How can a small helical protein grip a site where greasy and charged groups lie side by side? The target, a nuclear transport factor 2 family protein from Streptomycetaceae, mixes aromatic rings and aliphatic side chains, which favor burial, with arginines, which need water or a polar partner. All structures and binding effects described here are computed, and however reasonable they look, none has been measured.

Target sequence: MADQSLGAADRLDIIDTCRRMARCVDDRRWRELGELVAEEIELDYSDVSGRTPVRYTRAEYTKHSAALLANEPVTQHQVASHIVEGSGDRARCISQFQATHVLPGTNGDPVWALGGQYDMGLIKTDGRWQIRSIRATRRWTTGNWQVVVAGRTPVAATTGG

Starting minibinder, 63 residues: MVREAARRFATPEQREQVAQYLRQATDEQIAEMIEEDGHGFIPVVILAGSLDEAERRAAERAQ

Modelled complex:
Amino acid sequence: MADQSLGAADRLDIIDTCRRMARCVDDRRWRELGELVAEEIELDYSDVSGRTPVRYTRAEYTKHSAALLANEPVTQHQVASHIVEGSGDRARCISQFQATHVLPGTNGDPVWALGGQYDMGLIKTDGRWQIRSIRATRRWTTGNWQVVVAGRTPVAATTGG
Amino acid sequence: MVREAARRFATPEQREQVAQYLRQATDEQIAEMIEEDGHGFIPVVILAGSLDEAERRAAERAQ
């Protein structure tokens, strides 16, 4: 019978793609992030952000991701426990993550962090696996929500000092 | 509604942390957060807090 499971090389490439996404965000490599995602990507961050799912173009996704971190917080994603499912040119990769955000100068604790699960859909196009959907679920959060706000919008700058 | 979603999503203490920061933000920063709502990427607690602060400032100007 025909084998429909993904081969070892595909499984490694899928996991690497999902790992690289988190590293590109932490390193602010927005152009490389765009290369990891499909032309359109569906984001369901409702459990993390409280917002309804959204479909972005690649350009919109990278632009909005950069905007969330525009004040240059330190971020560190640790992603692990990848389970890959799929066949042919379509795959699903489930992983667990912890993401820490640090922004010195906020009122109170400079740290905000969360942990949860990623459920990523991928498609192989022209020999490359690209992320076409991300669902993030939240298992815990801790720390100071001012870090989240301040990470995207700095406090008003002092003029003429 | 955005405010009801924020109450479901975040504790009163977490919402107050956001509100405290937003009181220091400029009108332009608050407007930018509200304007970007149509893109759906910012957390709901930040959107709700921005709307609340904008309303508070508008009420102060009307007195």
């Amino acid at each position: 019978m025909a084998d429909q499971s993904l081969g070892a090389a595909d499984r490694l490439d899928i996991i690497d793609t999902c790992r690289r996404m988190a590293r590109c965000v932490d390193d602010r490599r927005w152009r490389e992030l765009g290369e990891l995602v499909a032309e359109e990507i569906e984001l369901d961050y409702s459990d993390v952000s409280g917002r309804t799912p959204v479909r972005y173009t690649r350009a919109e996704y990278t632009k909005h991701s950069a905007a969330l971190l525009a004040n240059e917080p330190v971020t560190q994603h640790q992603v692990a426990s990848h389970i890959v499912e799929g066949s042919g040119d379509r795959a699903r990769c489930i992983s667990q993550f912890q993401a820490t955000h640090v922004l010195p100068g906020t009122n109170g604790d400079p740290v905000w962090a969360l942990g949860g699960q990623y459920d990523m859909g991928l498609i192989k196009t022209d020999g490359r696996w690209q992320i076409r959907s991300i669902r993030a679920t939240r298992r815990w959060t801790t720390g100071n929500w001012q870090v989240v706000v301040a990470g995207r919008t700095p406090v008003a700058a002092t003029t003429g000092g | 509604m955005v405010r009801e979603a924020a109450r479901r999503f975040a504790t009163p203490e977490q919402r107050e942390q956001v509100a405290q920061y937003l009181r220091q933000a400029t009108d332009e920063q608050i407007a930018e957060m509200i304007e970007e709502d149509g893109h759906g990427f910012i957390p709901v607690v930040i959107l709700a807090g921005s709307l609340d602060e904008a309303e508070r400032r508008a009420a102060e100007r009307a007195q």

Each step alters the incumbent, the best design so far, and is compared with it.

Step 1. Which way does affinity move with threonine in place of Tyr21, isoleucine in place of His39 and threonine in place of Pro43?

Result: Sharply downward, by prediction. No reliable pose emerges. In the incumbent, Tyr21 lies against target Gln146, Val149 and Ala150, His39 meets target Tyr56 and His64, and Pro43 touches target Ser49. Disturbing any of these could be responsible.

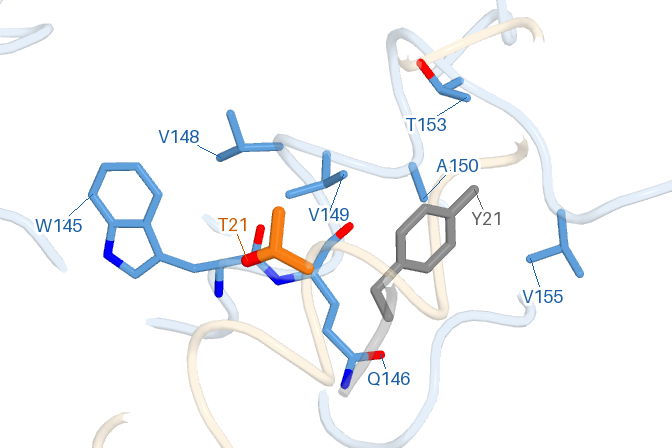
Threonine (orange) in place of Tyr21 (gray), overlaid on the earlier pose, with target residues including Gln146, Val149 and Ala150 in blue. The close-ups each come from a single predicted structure, whose polar contacts are dashed; the discussion ignores those that don't recur across predictions.

Step 2. How would threonine in place of Glu36, proline in place of Phe41 and glutamate in place of Pro43 alter the interaction?

Result: They are predicted to strengthen it, and all three carry forward. The binder shifts, and the salt bridge to target Arg152 passes from binder position 36 to Glu43. Position 41 leaves target Leu43, Tyr56, His64 and Leu68 for Val48 and Arg138, while binder Ile42 gains target Trp112 and Val148. The new seating may matter more than any single change.

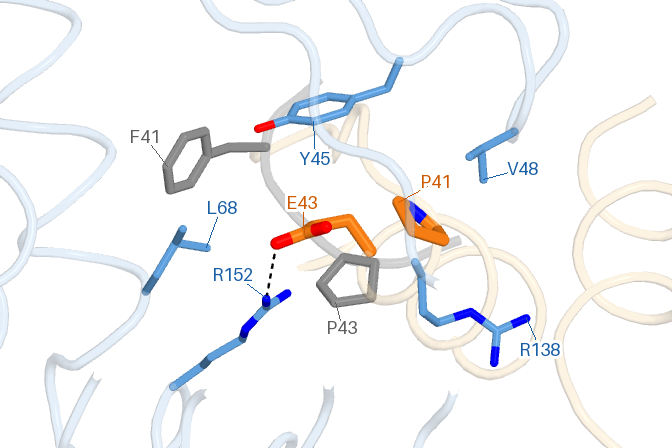
Proline in place of Phe41 and glutamate in place of Pro43, the old binder overlaid on the new pose, with target Val48, Arg138 and Arg152.

Step 3. Should methionine in place of Phe9, leucine in place of Ala25 and glycine in place of Val44 go into affinity maturation?

Result: Yes; they boost predicted binding and make a new incumbent. Met9 keeps the contacts with target Val48 and Arg138, Leu25 reaches target Thr153 where alanine had no steady partner, and Gly44, like valine, only grazes the target. The added packing may help, though the credit cannot be divided.

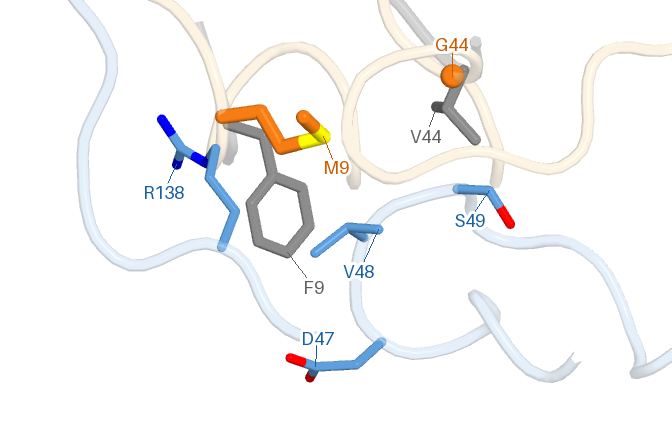
Methionine in place of Phe9 and glycine in place of Val44, with target Asp47, Val48, Ser49 and Arg138.

Step 4. Where does affinity go with phenylalanine in place of Arg8, isoleucine in place of Pro41 and leucine in place of Ile42?

Result: Far downward in the model. Ile41 and Leu42 keep their predecessors' partners, but Phe8 finds none. Ile41's backbone gains a hydrogen bond to target Arg138 as binder Met9 loses its own. Proline's rigidity may have been steadying the loop.

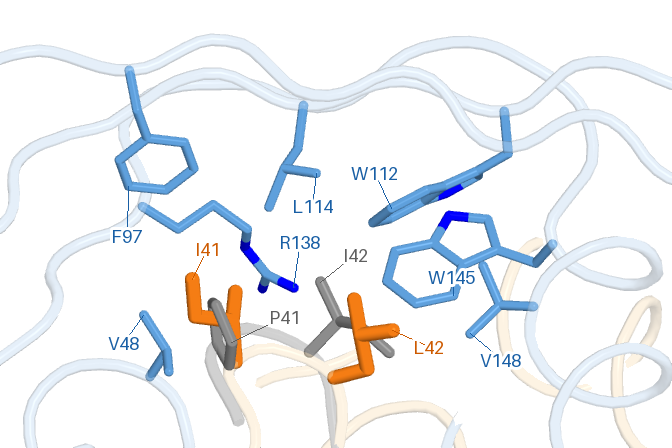
Isoleucine in place of Pro41 and leucine in place of Ile42, with target Trp112, Leu114, Arg138 and Trp145.

Step 5. What would phenylalanine in place of Gln14, tyrosine in place of Leu25 and phenylalanine in place of Glu32 do to the interaction?

Result: They are expected to weaken it greatly. All three rings find target partners: Trp145 for Phe14, Val149 and Thr153 for Tyr25, and Ala67 and Arg152 for Phe32. Yet the binder moves, losing hydrogen bonds from its Met9 and Gln17, so the bulk may cost it a better fit.

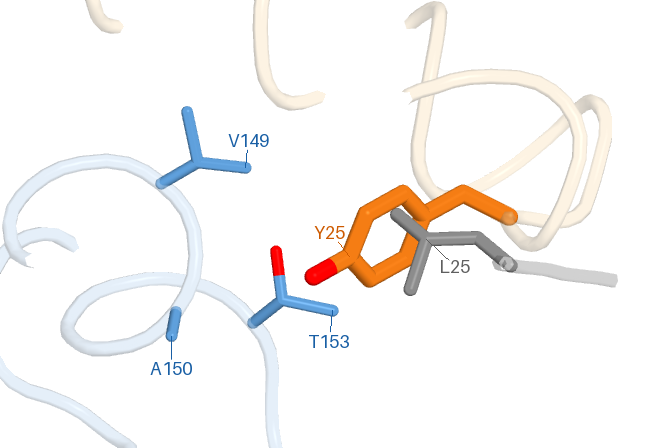
Tyrosine in place of Leu25, with target Val149, Ala150 and Thr153.

Step 6. Are phenylalanine in place of Met1, alanine in place of Val2 and arginine in place of Val45 worth keeping?

Result: No; they badly undermine predicted binding. The variant cannot be placed with confidence. Met1 and Val2 only brush the target, whereas Val45 rests on target Trp145, making the charge introduced there a plausible suspect.

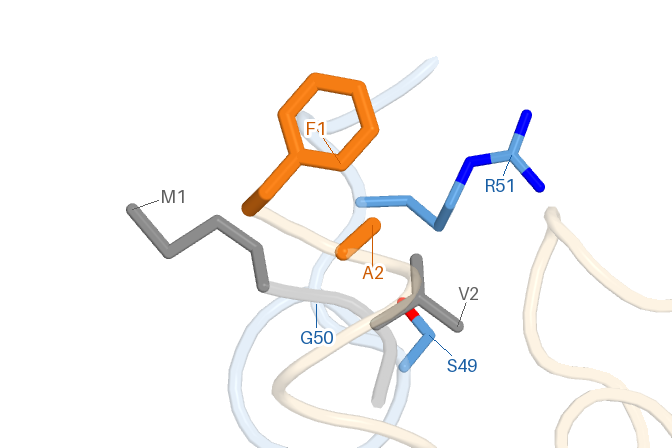
Phenylalanine in place of Met1 and alanine in place of Val2, overlaid on the earlier pose, with target Ser49, Gly50 and Arg51.

Step 7. Which direction does affinity take with glutamine in place of both Tyr21 and Glu32, and alanine in place of Pro41?

Result: Steeply downward, as computed. The pose is uncertain. The changes remove a ring covering the target helix around Val149, alter a contact with target Pro154, and replace a proline lodged against target Tyr45, Leu114 and Arg138. Lost nonpolar surface is a possible cause.

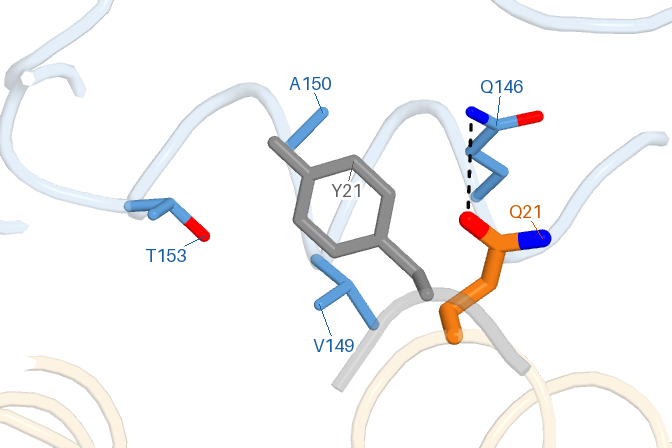
Glutamine in place of Tyr21, with target Gln146, Val149, Ala150 and Thr153.

Step 8. How would phenylalanine in place of Met9, glutamate in place of Gln20 and valine in place of Asp37 affect the interaction?

Result: They would weaken it, the model suggests. Glu20 gains hydrogen bonds to target Asn107 and Gln146, but Val37 cannot keep the salt bridge to target Arg51, and Phe9 lets go of target Arg138. The losses apparently outweigh the gains.

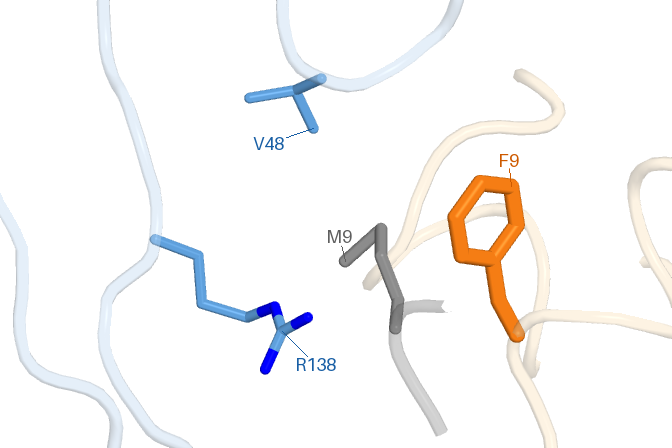
Phenylalanine in place of Met9, with target Val48 and Arg138.

Step 9. Should phenylalanine in place of Ile42 be adopted?

Result: Optional; predicted binding is about the same, and the incumbent stays. The ring keeps target Trp112, Trp145 and Val148 and adds Leu68 and His101. Binder Ala10 and His39 lose some packing, perhaps cancelling any benefit.

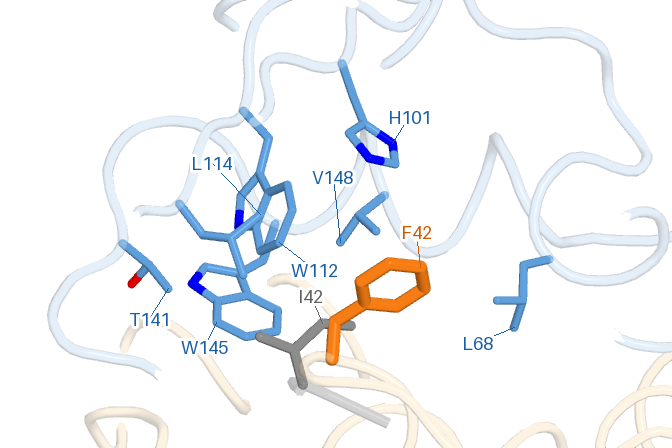
Phenylalanine in place of Ile42, with target Leu68, His101, Trp112, Trp145 and Val148.

Step 10. How does affinity move with glutamine in place of Leu25, leucine in place of Ile42 and tyrosine in place of Val45?

Result: Strongly downward, by prediction. The new tyrosine keeps target Trp145 and hydrogen-bonds to target Val48 and Arg138. However, Gln25 scarcely reaches target Thr153, and binder Leu42 and Ala10 both lose Trp145. The larger ring may crowd its neighbors.

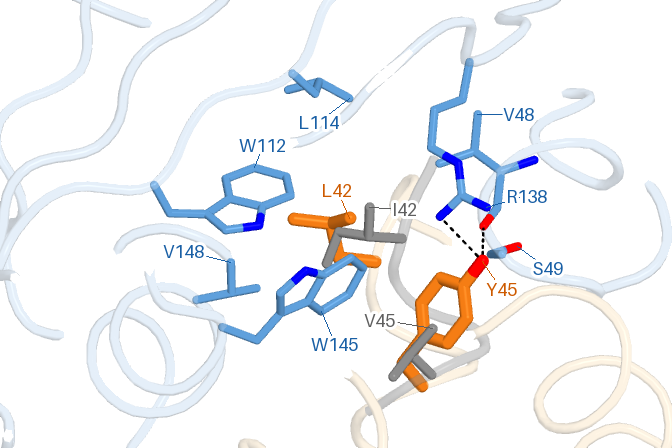
Leucine in place of Ile42 and tyrosine in place of Val45, with target Val48, Trp112, Arg138 and Trp145.

Step 11. What would alanine in place of Ile42 do to the interaction?

Result: It is predicted to strengthen it, and this design becomes the incumbent. Alanine still touches target Trp145 and Val148, while target Trp112 now meets binder Pro41. The backbone of binder Asp37 also gains a hydrogen bond to target His64. A smaller side chain seems to let the loop settle more favorably.

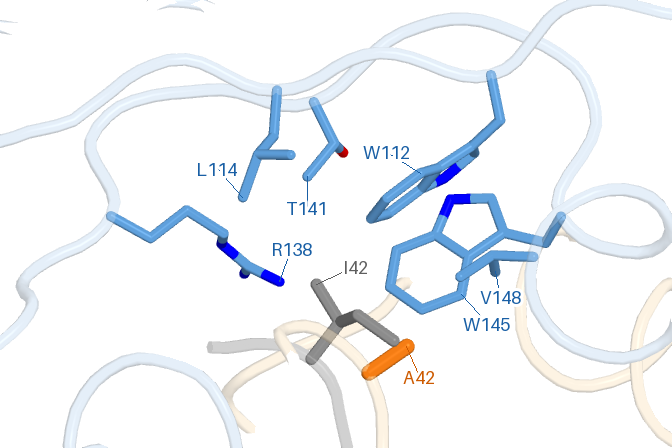
Alanine in place of Ile42, with target Trp112, Trp145 and Val148.

Step 12. Do tyrosine in place of Leu22 and arginine in place of both Glu32 and Glu43 belong in the design?

Result: No; computed binding suffers severely. No trustworthy pose remains. Glu43 pairs with target Arg152 in the incumbent, so an arginine there may be repelled. Tyrosine could also fit poorly where Leu22 meets target Val149.

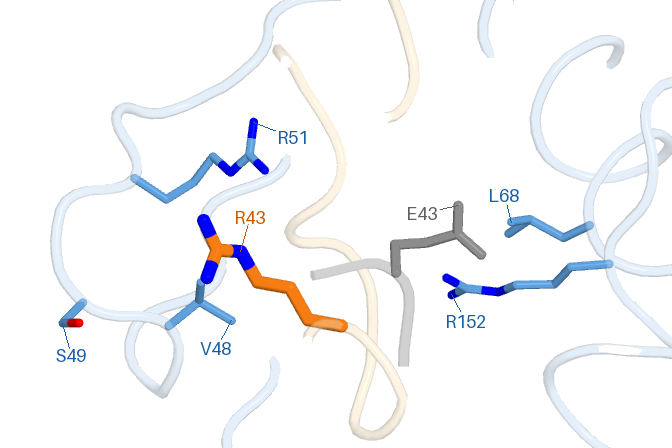
Arginine in place of Glu43, with target Arg51, Leu68 and Arg152.

Step 13. Which way does affinity go with tryptophan in place of Tyr21, arginine in place of Glu32 and isoleucine in place of Ala42?

Result: Nowhere much; the prediction stays about level, and the incumbent remains. Trp21 covers much the same patch as tyrosine and hydrogen-bonds to target Thr153. Arg32 leaves target Pro154, and Ile42 regains target Trp112. Gains and losses may be offsetting each other.

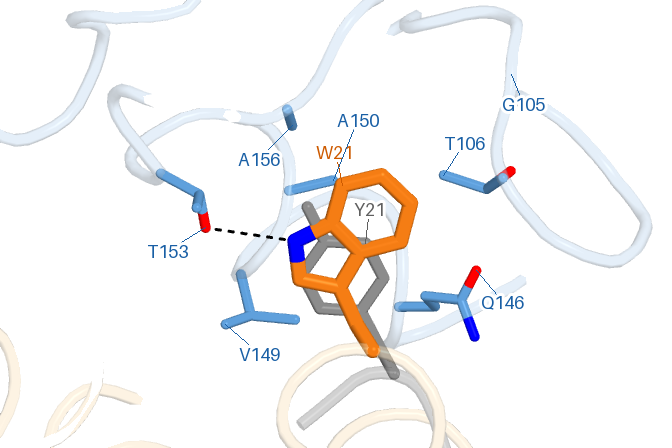
Tryptophan in place of Tyr21, with target Gln146, Val149, Ala150 and Thr153.

Step 14. How would isoleucine in place of Gly40 alter the interaction?

Result: It would weaken it drastically in the model. The variant has no dependable pose. Gly40 only skims target Val48, Ser49 and Leu68, so lost contacts explain little. The loop may need glycine's backbone freedom, or lack room for a branched side chain.

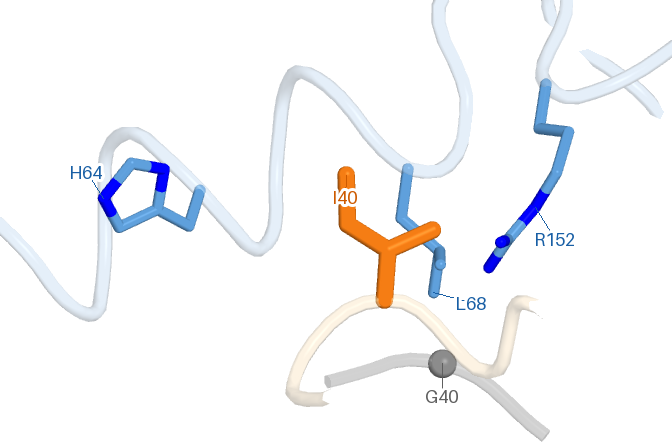
Isoleucine in place of Gly40, with target His64, Leu68 and Arg152.

Step 15. Should aspartate in place of Ala10, tryptophan in place of His39 and glutamine in place of Gly44 go forward?

Result: No; predicted binding falls a long way. The pose is unresolved. His39 nestles among target Leu43, Tyr45, Tyr56, Tyr61, His64 and Leu68 and hydrogen-bonds to target Ser65, so tryptophan may be too large. Aspartate also puts a charge where Ala10 meets target Trp145.

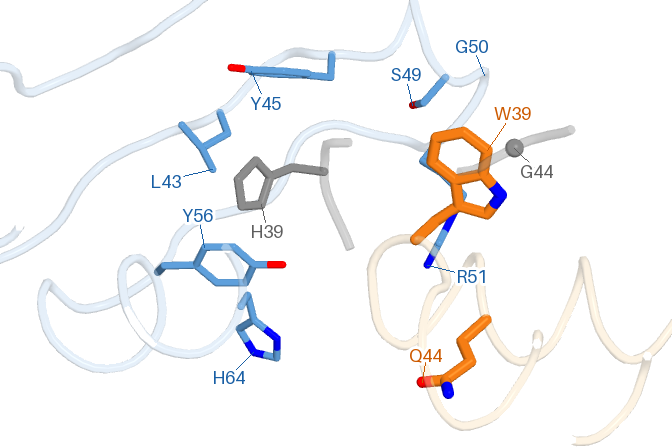
Tryptophan in place of His39 and glutamine in place of Gly44, overlaid on the earlier pose, with target Tyr45, Ser49, Tyr56 and His64.

Step 16. Where does affinity move with only glutamine in place of Gly44?

Result: It is predicted to stay roughly put, and glycine is retained. The backbone hydrogen bond to target Ser49 survives, and glutamine adds contact with target Ser49, Gly50 and Arg51 without evident benefit. This points to the changes at binder positions 10 or 39 in the previous step.

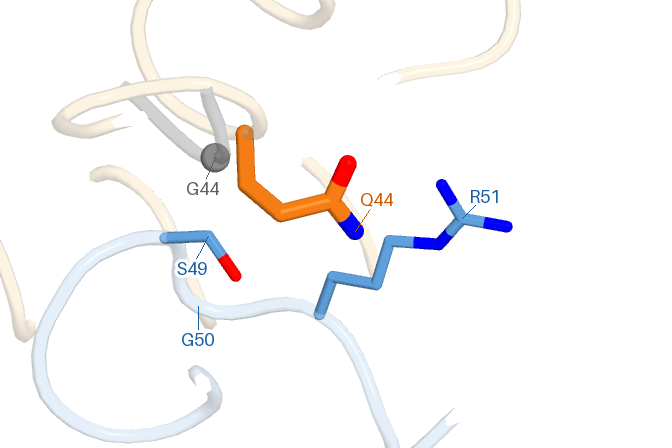
Glutamine in place of Gly44, with target Ser49, Gly50 and Arg51.

The best design comes from step 11 and is predicted, in a confident pose, to bind far better than the start. It carries Met9, Leu25, Thr36, Pro41, Ala42, Glu43 and Gly44.

Final sequence: MVREAARRMATPEQREQVAQYLRQLTDEQIAEMIETDGHGPAEGVILAGSLDEAERRAAERAQ

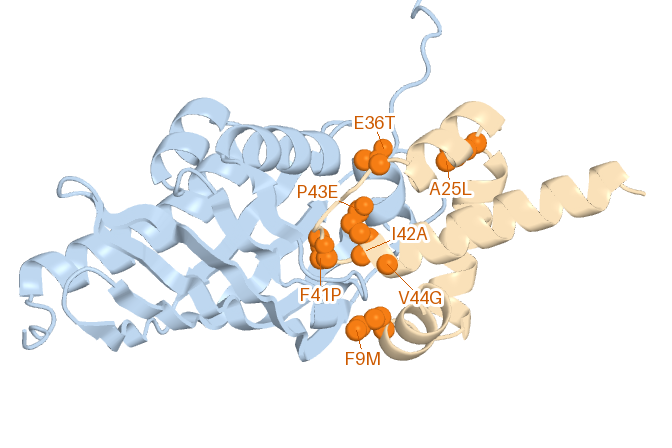
The whole final complex, with the target pale blue, the binder pale orange and side chains that differ from the start as orange spheres.

The predictions favor a compact binder loop: histidine at 39 in the aromatic pocket beside target Ser65, glycine at 40, proline at 41 against target Trp112 and Leu114, and alanine at 42 against target Trp145 and Val148. Single changes support the choices at 40 and 42 and show that 44 accepts glycine or glutamine; the other preferences are inferred from grouped changes.

Around that loop, the models favor acidic side chains at binder positions 37 and 43, facing target Arg51 and Arg152. They also favor an aromatic ring at binder 21 over target Val149, methionine at binder 9 beside target Val48, and small nonpolar residues at binder 10 and 45 against target Trp145. They disfavor bulk at binder 39 and 40, new charges against target Trp145, positive charge facing target Arg152, and extra contacts that displace existing ones.